Side-chain replacements in a minibinder against a DUF4325 domain-containing protein

The starting design was a 73-residue minibinder that laid three helices and a long loop against a DUF4325 domain-containing protein from Pseudomonadota.

Target sequence: MKTTKVIISTIVDGGICVAASDGQKVYRVIYDIITKGNRAEISFFGVTRMTTAFLNTAVGQLYGELEEGVIRKHLAPPVDYQDWHLARLKMVVERAKVFFADPPAIEKLFEDGRGDADE

Starting binder: MTSEEEVAAFWRVVERLAAEHGGSLTARQLFIAAANQSDRENGLGDPDPEGDSITPEETRRFFRDVFGVDAPQ

Here is the predicted structure of the unmutated complex.
Amino acid sequence: MKTTKVIISTIVDGGICVAASDGQKVYRVIYDIITKGNRAEISFFGVTRMTTAFLNTAVGQLYGELEEGVIRKHLAPPVDYQDWHLARLKMVVERAKVFFADPPAIEKLFEDGRGDADE
Amino acid sequence: MTSEEEVAAFWRVVERLAAEHGGSLTARQLFIAAANQSDRENGLGDPDPEGDSITPEETRRFFRDVFGVDAPQ
């Protein structure tokens, strides 16, 4: 299994990671690496500003598209990070894992919200 | 604690948005909307690195729980 570095600042062409569209670019790169059977290693080198909205899109949504075990196997630990990068990534990932781990609970939320699930 | 409070706040936003949108969102769309909204409400959406920290113990747990490895340092 080959490990491919995902350099966020190169993909978004800069150190300011705030746009959801930039998050989607990073997500696509990671998704393509993993679905080809390789390992993705995220690098925070050069990232000087970053929203959690960016990370929710770039990394968090992986947990809605891939099995957690697949991500665990194919997403390498990040590199070139400062504590604040890691703190934000941790929050985003842990929340995404919990949210997507219980599809029946999510389906119940949709049914409750529509009201027409009552029978 | 703060992370438990953040999780609880997130789920309250999830429930509110699901009710407001009546099932018109996919689970992925609901996650993104709720996470972004919860982060704005808790001051976590700021692009500048301020106040965010992680302890060595939290790092080891995060690496073990998510990546299945020991922390690199």
């Amino acid at each position: 299994m080959k490990t491919t570095k995902v350099i966020i600042s190169t993909i978004v062409d800069g150190g300011i990671c705030v746009a959801a569209s930039d998050g989607q670019k990073v997500y696509r790169v990671i998704y393509d690496i993993i679905t080809k059977g390789n390992r993705a290693e995220i690098s925070f080198f050069g990232v000087t500003r970053m929203t959690t909205a960016f990370l929710n899109t770039a990394v968090g949504q992986l947990y809605g598209e891939l099995e957690e075990g697949v991500i665990r196997k194919h997403l390498a630990p990040p590199v070139d990070y400062q504590d604040w990068h890691l703190a934000r990534l941790k929050m985003v990932v842990e929340r995404a894992k919990v949210f997507f781990a219980d599809p029946p609970a999510i389906e119940k939320l949709f049914e409750d919200g529509r009201g027409d699930a009552d029978e | 604690m703060t992370s438990e409070e953040e999780v609880a706040a997130f789920w309250r936003v999830v429930e509110r948005l699901a009710a407001e949108h009546g099932g018109s969102l996919t689970a992925r769309q609901l996650f993104i909307a709720a996470a972004n909204q919860s982060d704005r409400e808790n001051g976590l959406g700021d692009p500048d690195p301020e106040g965010d920290s992680i302890t060595p113990e939290e790092t080891r747990r995060f690496f073990r729980d998510v990546f299945g490895v020991d922390a690199p340092q």

Binder helices 1 and 2 gathered around target Arg95 and Phe99, with helix 2 also reaching target Thr52 and Asn56. The loop crossed target Trp84 and Arg88, and helix 3 lay against target Pro77, Leu86 and Val93. All structures and effects on binding described here were computed, and none was measured.

1. For Gly23Ile/Ala27Trp/Phe67Trp, predicted binding remained about the same. Binder Ile23 reached target Arg114, and Trp27 settled against target Pro103, Ile106, Glu107 and Phe110. Binder Trp67 kept the old ring's contacts with target Ala76, Pro77 and Pro78 and hydrogen-bonded to the Leu75 backbone. The added contacts brought no net benefit, and the start remained the working design.

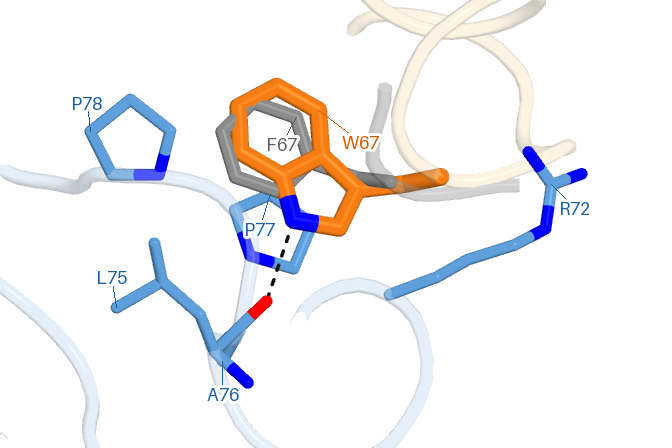
Phe67Trp, with the old side chain gray, the new one orange, and target Arg72 and Leu75 to Pro78 blue. The close-ups each come from a single predicted structure, whose polar contacts are dashed; the text counts only contacts that most of the models share.

2. Phe31Ser/Asp52Glu/Phe63Arg was predicted to reduce affinity. Binder Phe31 had nestled among target Gly60, Arg95, Ala96, Phe99 and Phe100, whereas serine reached only Phe100. Binder Arg63 kept target Pro77 but lost Tyr81 and Leu86, while Glu52 preserved the salt bridge to target Arg88. Losing the aromatic rings seemed the likeliest cause, though neither was tested alone.

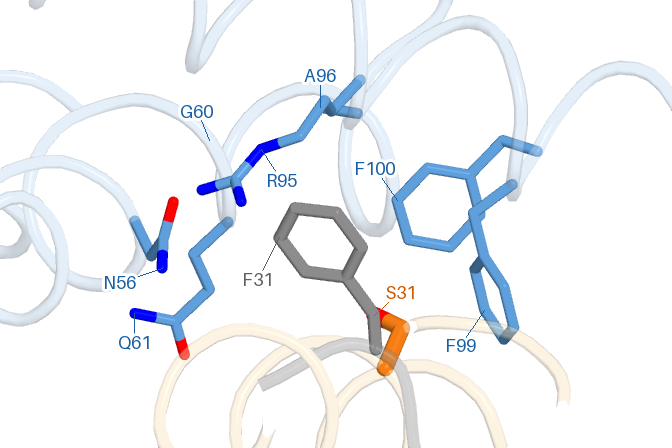
Phe31Ser beside target Gly60, Arg95, Ala96, Phe99 and Phe100.

3. With Glu6Ile introduced, the computed affinity rose sharply. The glutamate on binder helix 1 had no lasting partner, but isoleucine packed against target Met91, probably because a branched hydrocarbon suits methionine better than a carboxylate does. Binder Ser3 also gained a hydrogen bond to target Lys90, and binder Trp11 and Ala35 met target Val98 and Arg95, respectively. This became the working design.

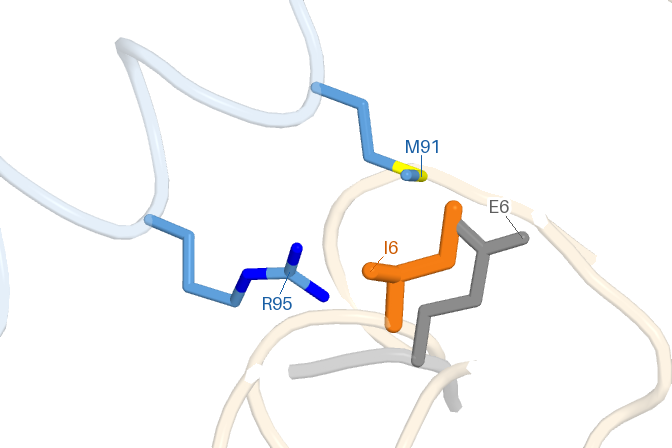
Glu6Ile with target Met91 and Arg95.

4. Carrying Phe67Asn, the binder was expected to bind far more weakly than the working design. The phenyl ring had covered the target loop from Leu75 to Pro78. Asparagine hydrogen-bonded to the backbone of target Leu75 and Ala76 but packed only against Ala76 and Pro77. This proline-rich surface apparently needed a broad ring, which tryptophan had also supplied, more than it needed polar partners.

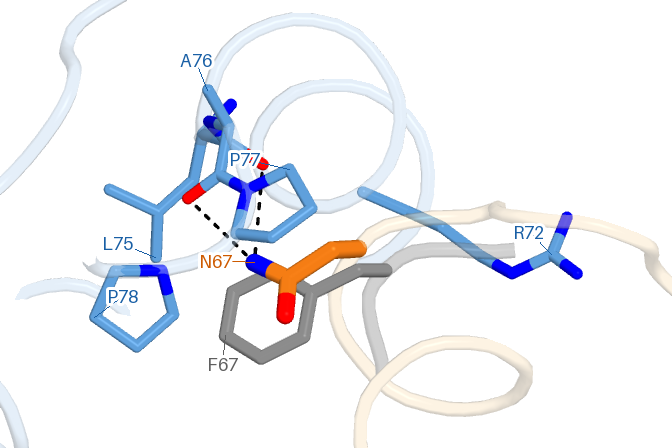
Phe67Asn against target Leu75, Ala76, Pro77 and Pro78.

5. In the presence of Ile32Ser, modelled binding appeared diminished. The isoleucine on binder helix 2 had leaned on target Asn56, while serine found no regular partner, and binder Ala35 lost touch with target Arg95. The smaller, polar residue may have supported this face of the helix less well.

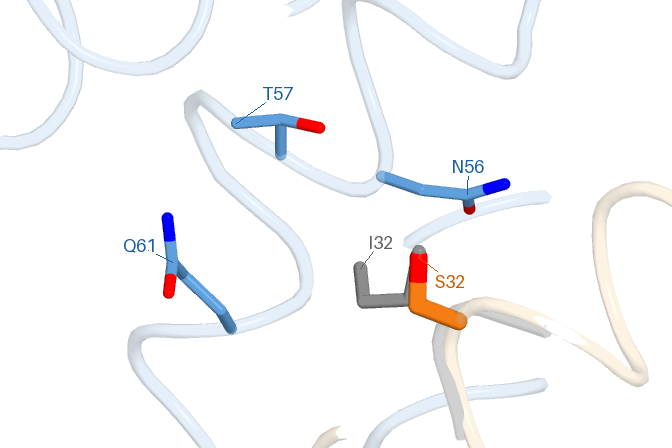
Ile32Ser near target Asn56, Thr57 and Gln61.

6. For Ile6Val/Phe62Tyr/Asp65Gln, predicted binding deteriorated greatly. Each new residue kept the old partners: binder Val6 met target Met91, binder Tyr62 lay among target Leu86, Leu89, Lys90 and Val93, and the backbone of binder Gln65 bonded to target Arg72 and Lys97. Only the contact of binder Ala35 with target Arg95 disappeared, so the contacts did not explain so large a drop.

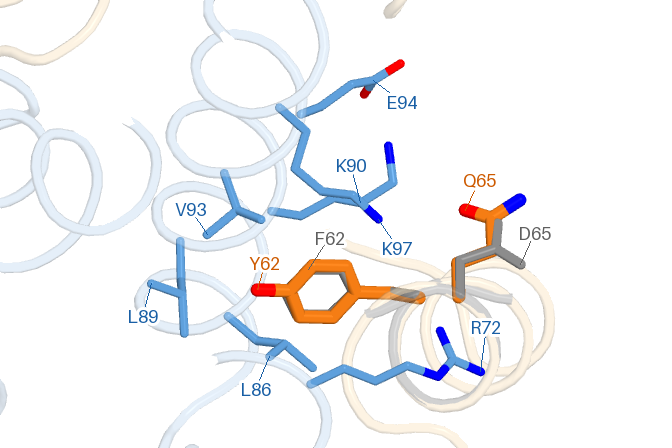
Phe62Tyr and Asp65Gln with target Arg72, Leu86, Leu89, Lys90, Val93 and Lys97.

7. Leu30Phe/Ala35Ser/Ser53Lys came out as affinity-reducing in the prediction. Binder Phe30 kept target Phe110 but lost Phe99, Ser35 added a hydrogen bond to target Arg95, and Lys53, like the serine before it, only grazed target Ala87. Among other shifts, binder Pro47 lost its backbone hydrogen bond with target Met50. The cost could not be assigned to any one replacement.

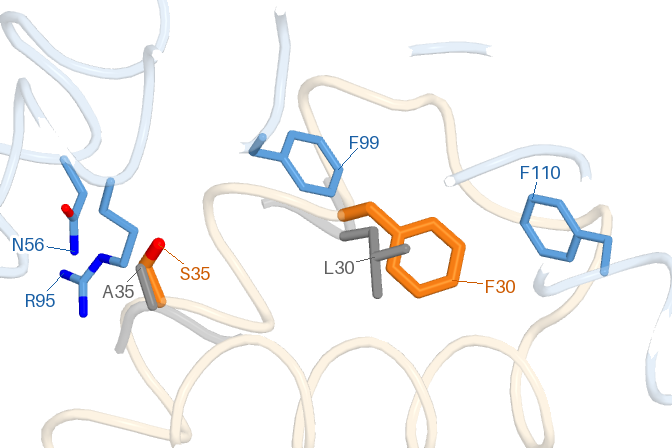
Leu30Phe and Ala35Ser with target Asn56, Arg95, Phe99 and Phe110.

8. With Ala35His introduced, the predicted affinity fell steeply. Alanine had touched only target Arg95, whereas histidine also hydrogen-bonded to it and reached target Thr52 and Asn56. Although some contacts formed elsewhere, binder Arg28, Phe31 and Ile32 lost their packing against target Gln61, Arg95 and Asn56, respectively. The ring probably needed more room than the site offered and disturbed the seating of helix 2.

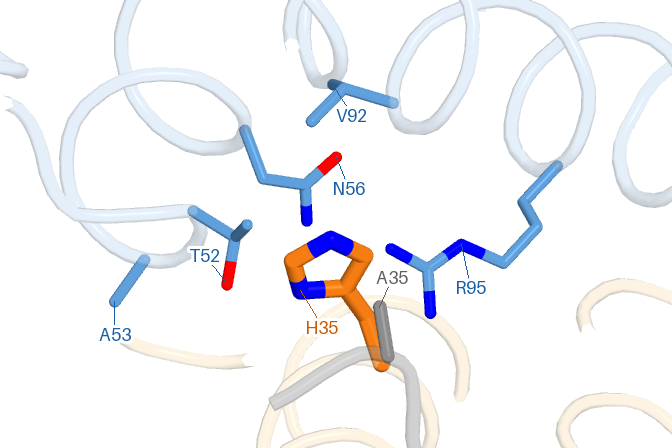
Ala35His among target Thr52, Ala53, Asn56, Val92 and Arg95.

9. Carrying Phe10Ala/Leu44Tyr/Phe62Ala, the design was predicted to be a much weaker binder. Binder Ala10 lost target Phe99, and Ala62 kept target Lys90 but gave up Leu86, Leu89 and Val93. Binder Leu30 also came away from target Phe99 and Phe110. New packing of binder Tyr44 against target Met91 apparently could not offset so much lost hydrophobic contact.

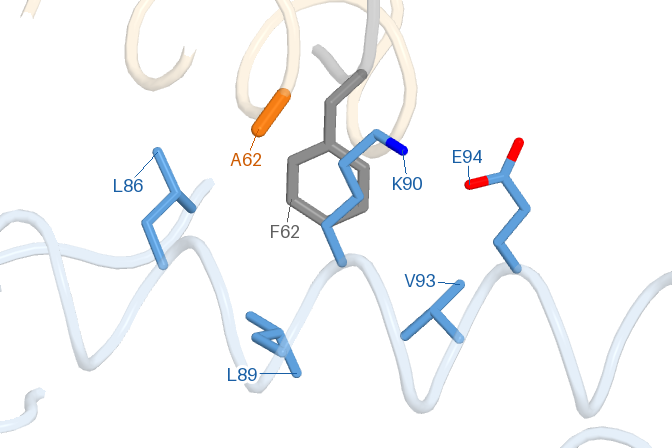
Phe62Ala facing target Leu86, Leu89, Lys90 and Val93.

10. In the presence of Arg28Val/Asp46Ser, modelled binding appeared enhanced. Binder Val28 gave up the arginine's salt bridge to target Glu65, kept Gln61, and added Gly64 and Phe100. Binder Ser46 retained the backbone hydrogen bond to target Arg88. The new nonpolar packing may have helped, as may removing a charge from the acidic binder loop. Both replacements entered the working design, in which binder Ile32 no longer packed against target Asn56.

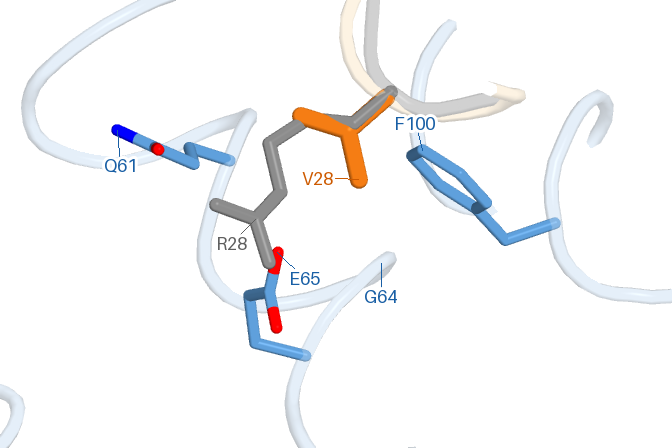
Arg28Val with target Gln61, Gly64, Glu65 and Phe100.

11. For Trp11Leu/Gly45Ala/Phe63Tyr, predicted binding improved. Binder Tyr63 stayed on target Pro77, left Leu86, and hydrogen-bonded to Tyr81 where phenylalanine had simply packed. Binder Leu11 kept target Val98, now also touched by binder Val7, but lost target Phe99. Binder Ala45 lacked the glycine's backbone bond to target Thr52. The new hydroxyl was a plausible contributor, though its effect was not isolated. All three replacements were carried forward.

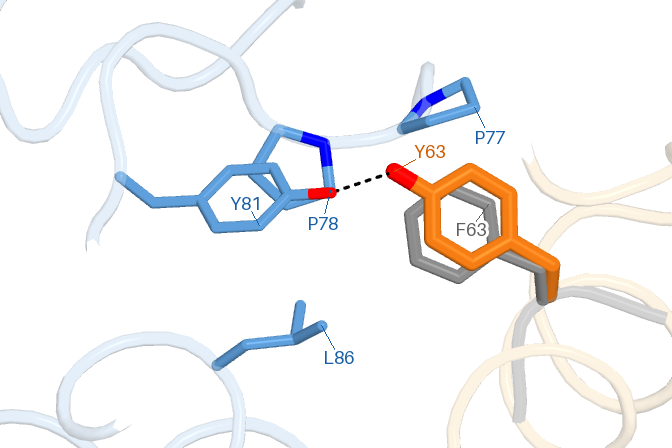
Phe63Tyr beside target Pro77, Pro78, Tyr81 and Leu86.

12. Ile32Tyr/Phe62Asp was predicted to be strongly affinity-reducing. Binder Tyr32 restored packing against target Asn56, but Asp62 held none of the phenylalanine's contacts with target Leu86, Leu89, Lys90 and Val93. A short, charged side chain is a poor match for that largely aliphatic patch and was the more likely culprit.

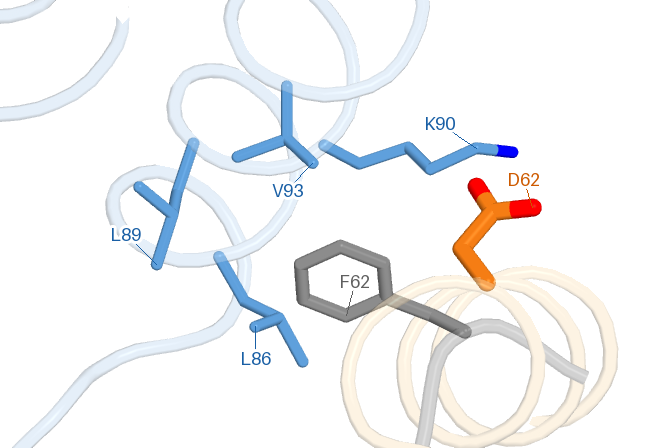
Phe62Asp facing target Leu86, Leu89, Lys90 and Val93.

13. With Ala27Pro introduced, the computed affinity held roughly steady. Alanine had only brushed target Phe99, Phe100 and Phe110, and proline rested against target Ile106. Proline is often tolerated near the start of a helix, which may explain why it cost nothing evident here. The working design kept alanine.

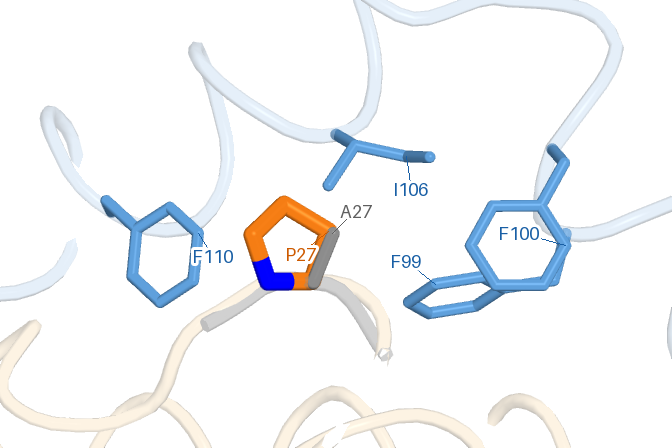
Ala27Pro near target Phe99, Phe100, Ile106 and Phe110.

14. Carrying Leu11Val/Gly23Gln/Asp39Gln, the binder was expected to be far weaker than the working design. Binder Val11 lost target Val98, and Gln23 found no stable partner. Binder Gln39 hydrogen-bonded to target Thr52 and Asn56 and still touched Arg95, but a neutral amide could not keep the aspartate's salt bridge to it. That loss, the poorer packing of helix 1, or both may have been responsible.

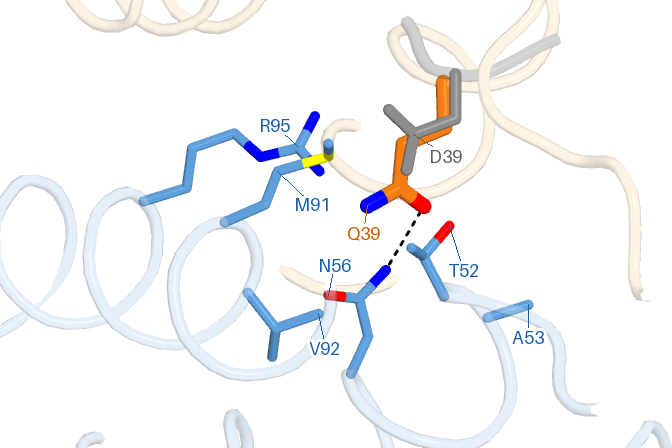
Asp39Gln with target Thr52, Asn56 and Arg95.

15. In the presence of Pro47Lys/Phe67Trp, modelled binding appeared essentially unaffected. Binder Lys47 exchanged target Thr51 for Val18 while keeping Arg49 and the backbone bond with Met50. Binder Trp67 again covered target Ala76 to Pro78 and bonded to the Leu75 backbone. Both seemed to preserve what mattered at their sites, and neither was carried forward.

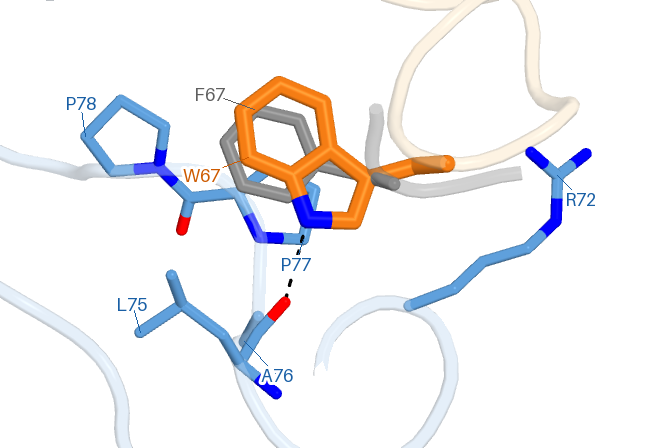
Phe67Trp alongside target Arg72 and Leu75 to Pro78.

16. For Val28Thr, predicted binding persisted about unchanged. Threonine kept target Gln61 and traded the valine's packing against target Gly64 and Phe100 for a hydrogen bond to Glu65, while binder Phe31 lost target Asn56. With side chains so alike in shape, the polar gain may have balanced the lost packing. Valine was retained.

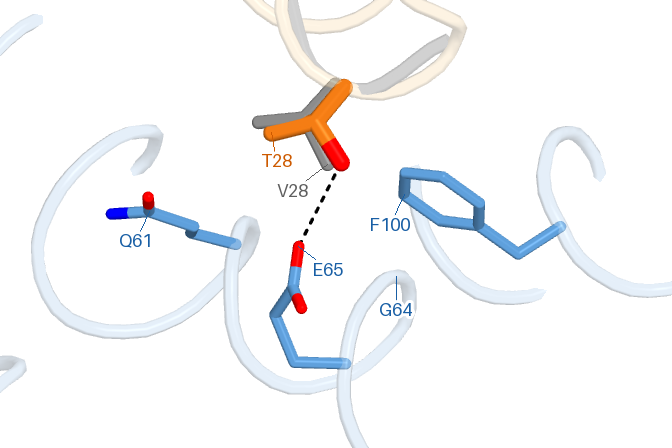
Val28Thr with target Gln61, Gly64, Glu65 and Phe100.

The best design overall was that of step 11, carrying Glu6Ile/Trp11Leu/Arg28Val/Gly45Ala/Asp46Ser/Phe63Tyr. It was predicted to bind far better than the start, and its interface was modelled with confidence.

Final binder: MTSEEIVAAFLRVVERLAAEHGGSLTAVQLFIAAANQSDRENGLASPDPEGDSITPEETRRFYRDVFGVDAPQ

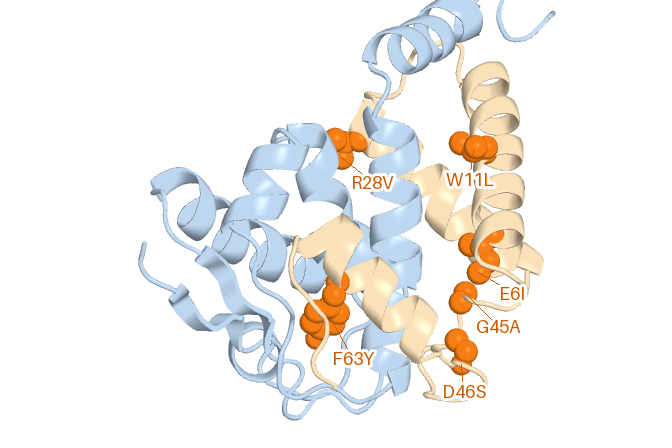
The whole final complex, with the target pale blue, the binder pale orange, and side chains that differ from the start as orange spheres.

The predictions favored hydrophobic side chains fitted to the target's nonpolar patches. The clearest cases were isoleucine at binder position 6, against target Met91, and phenylalanine or tryptophan at binder 67, over target Leu75 to Pro78. Combined replacements also pointed to binder Phe10 and Phe31 around target Phe99, binder Phe62 against target Leu86, Leu89 and Val93, and binder Asp39 paired with target Arg95. Valine or threonine served at binder 28, and tyrosine at binder 63 suited target Tyr81. Binder positions 27 and 47 tolerated the changes tried.

The predictions disfavored serine at binder 32, a bulky histidine in place of binder Ala35, and small or polar residues in place of the interface phenylalanines. Every variant that altered binder Phe62 fared far worse, even with tyrosine, though each carried other replacements too. Additional contacts or hydrogen bonds did not in themselves improve predicted binding, particularly when they came at the expense of existing packing.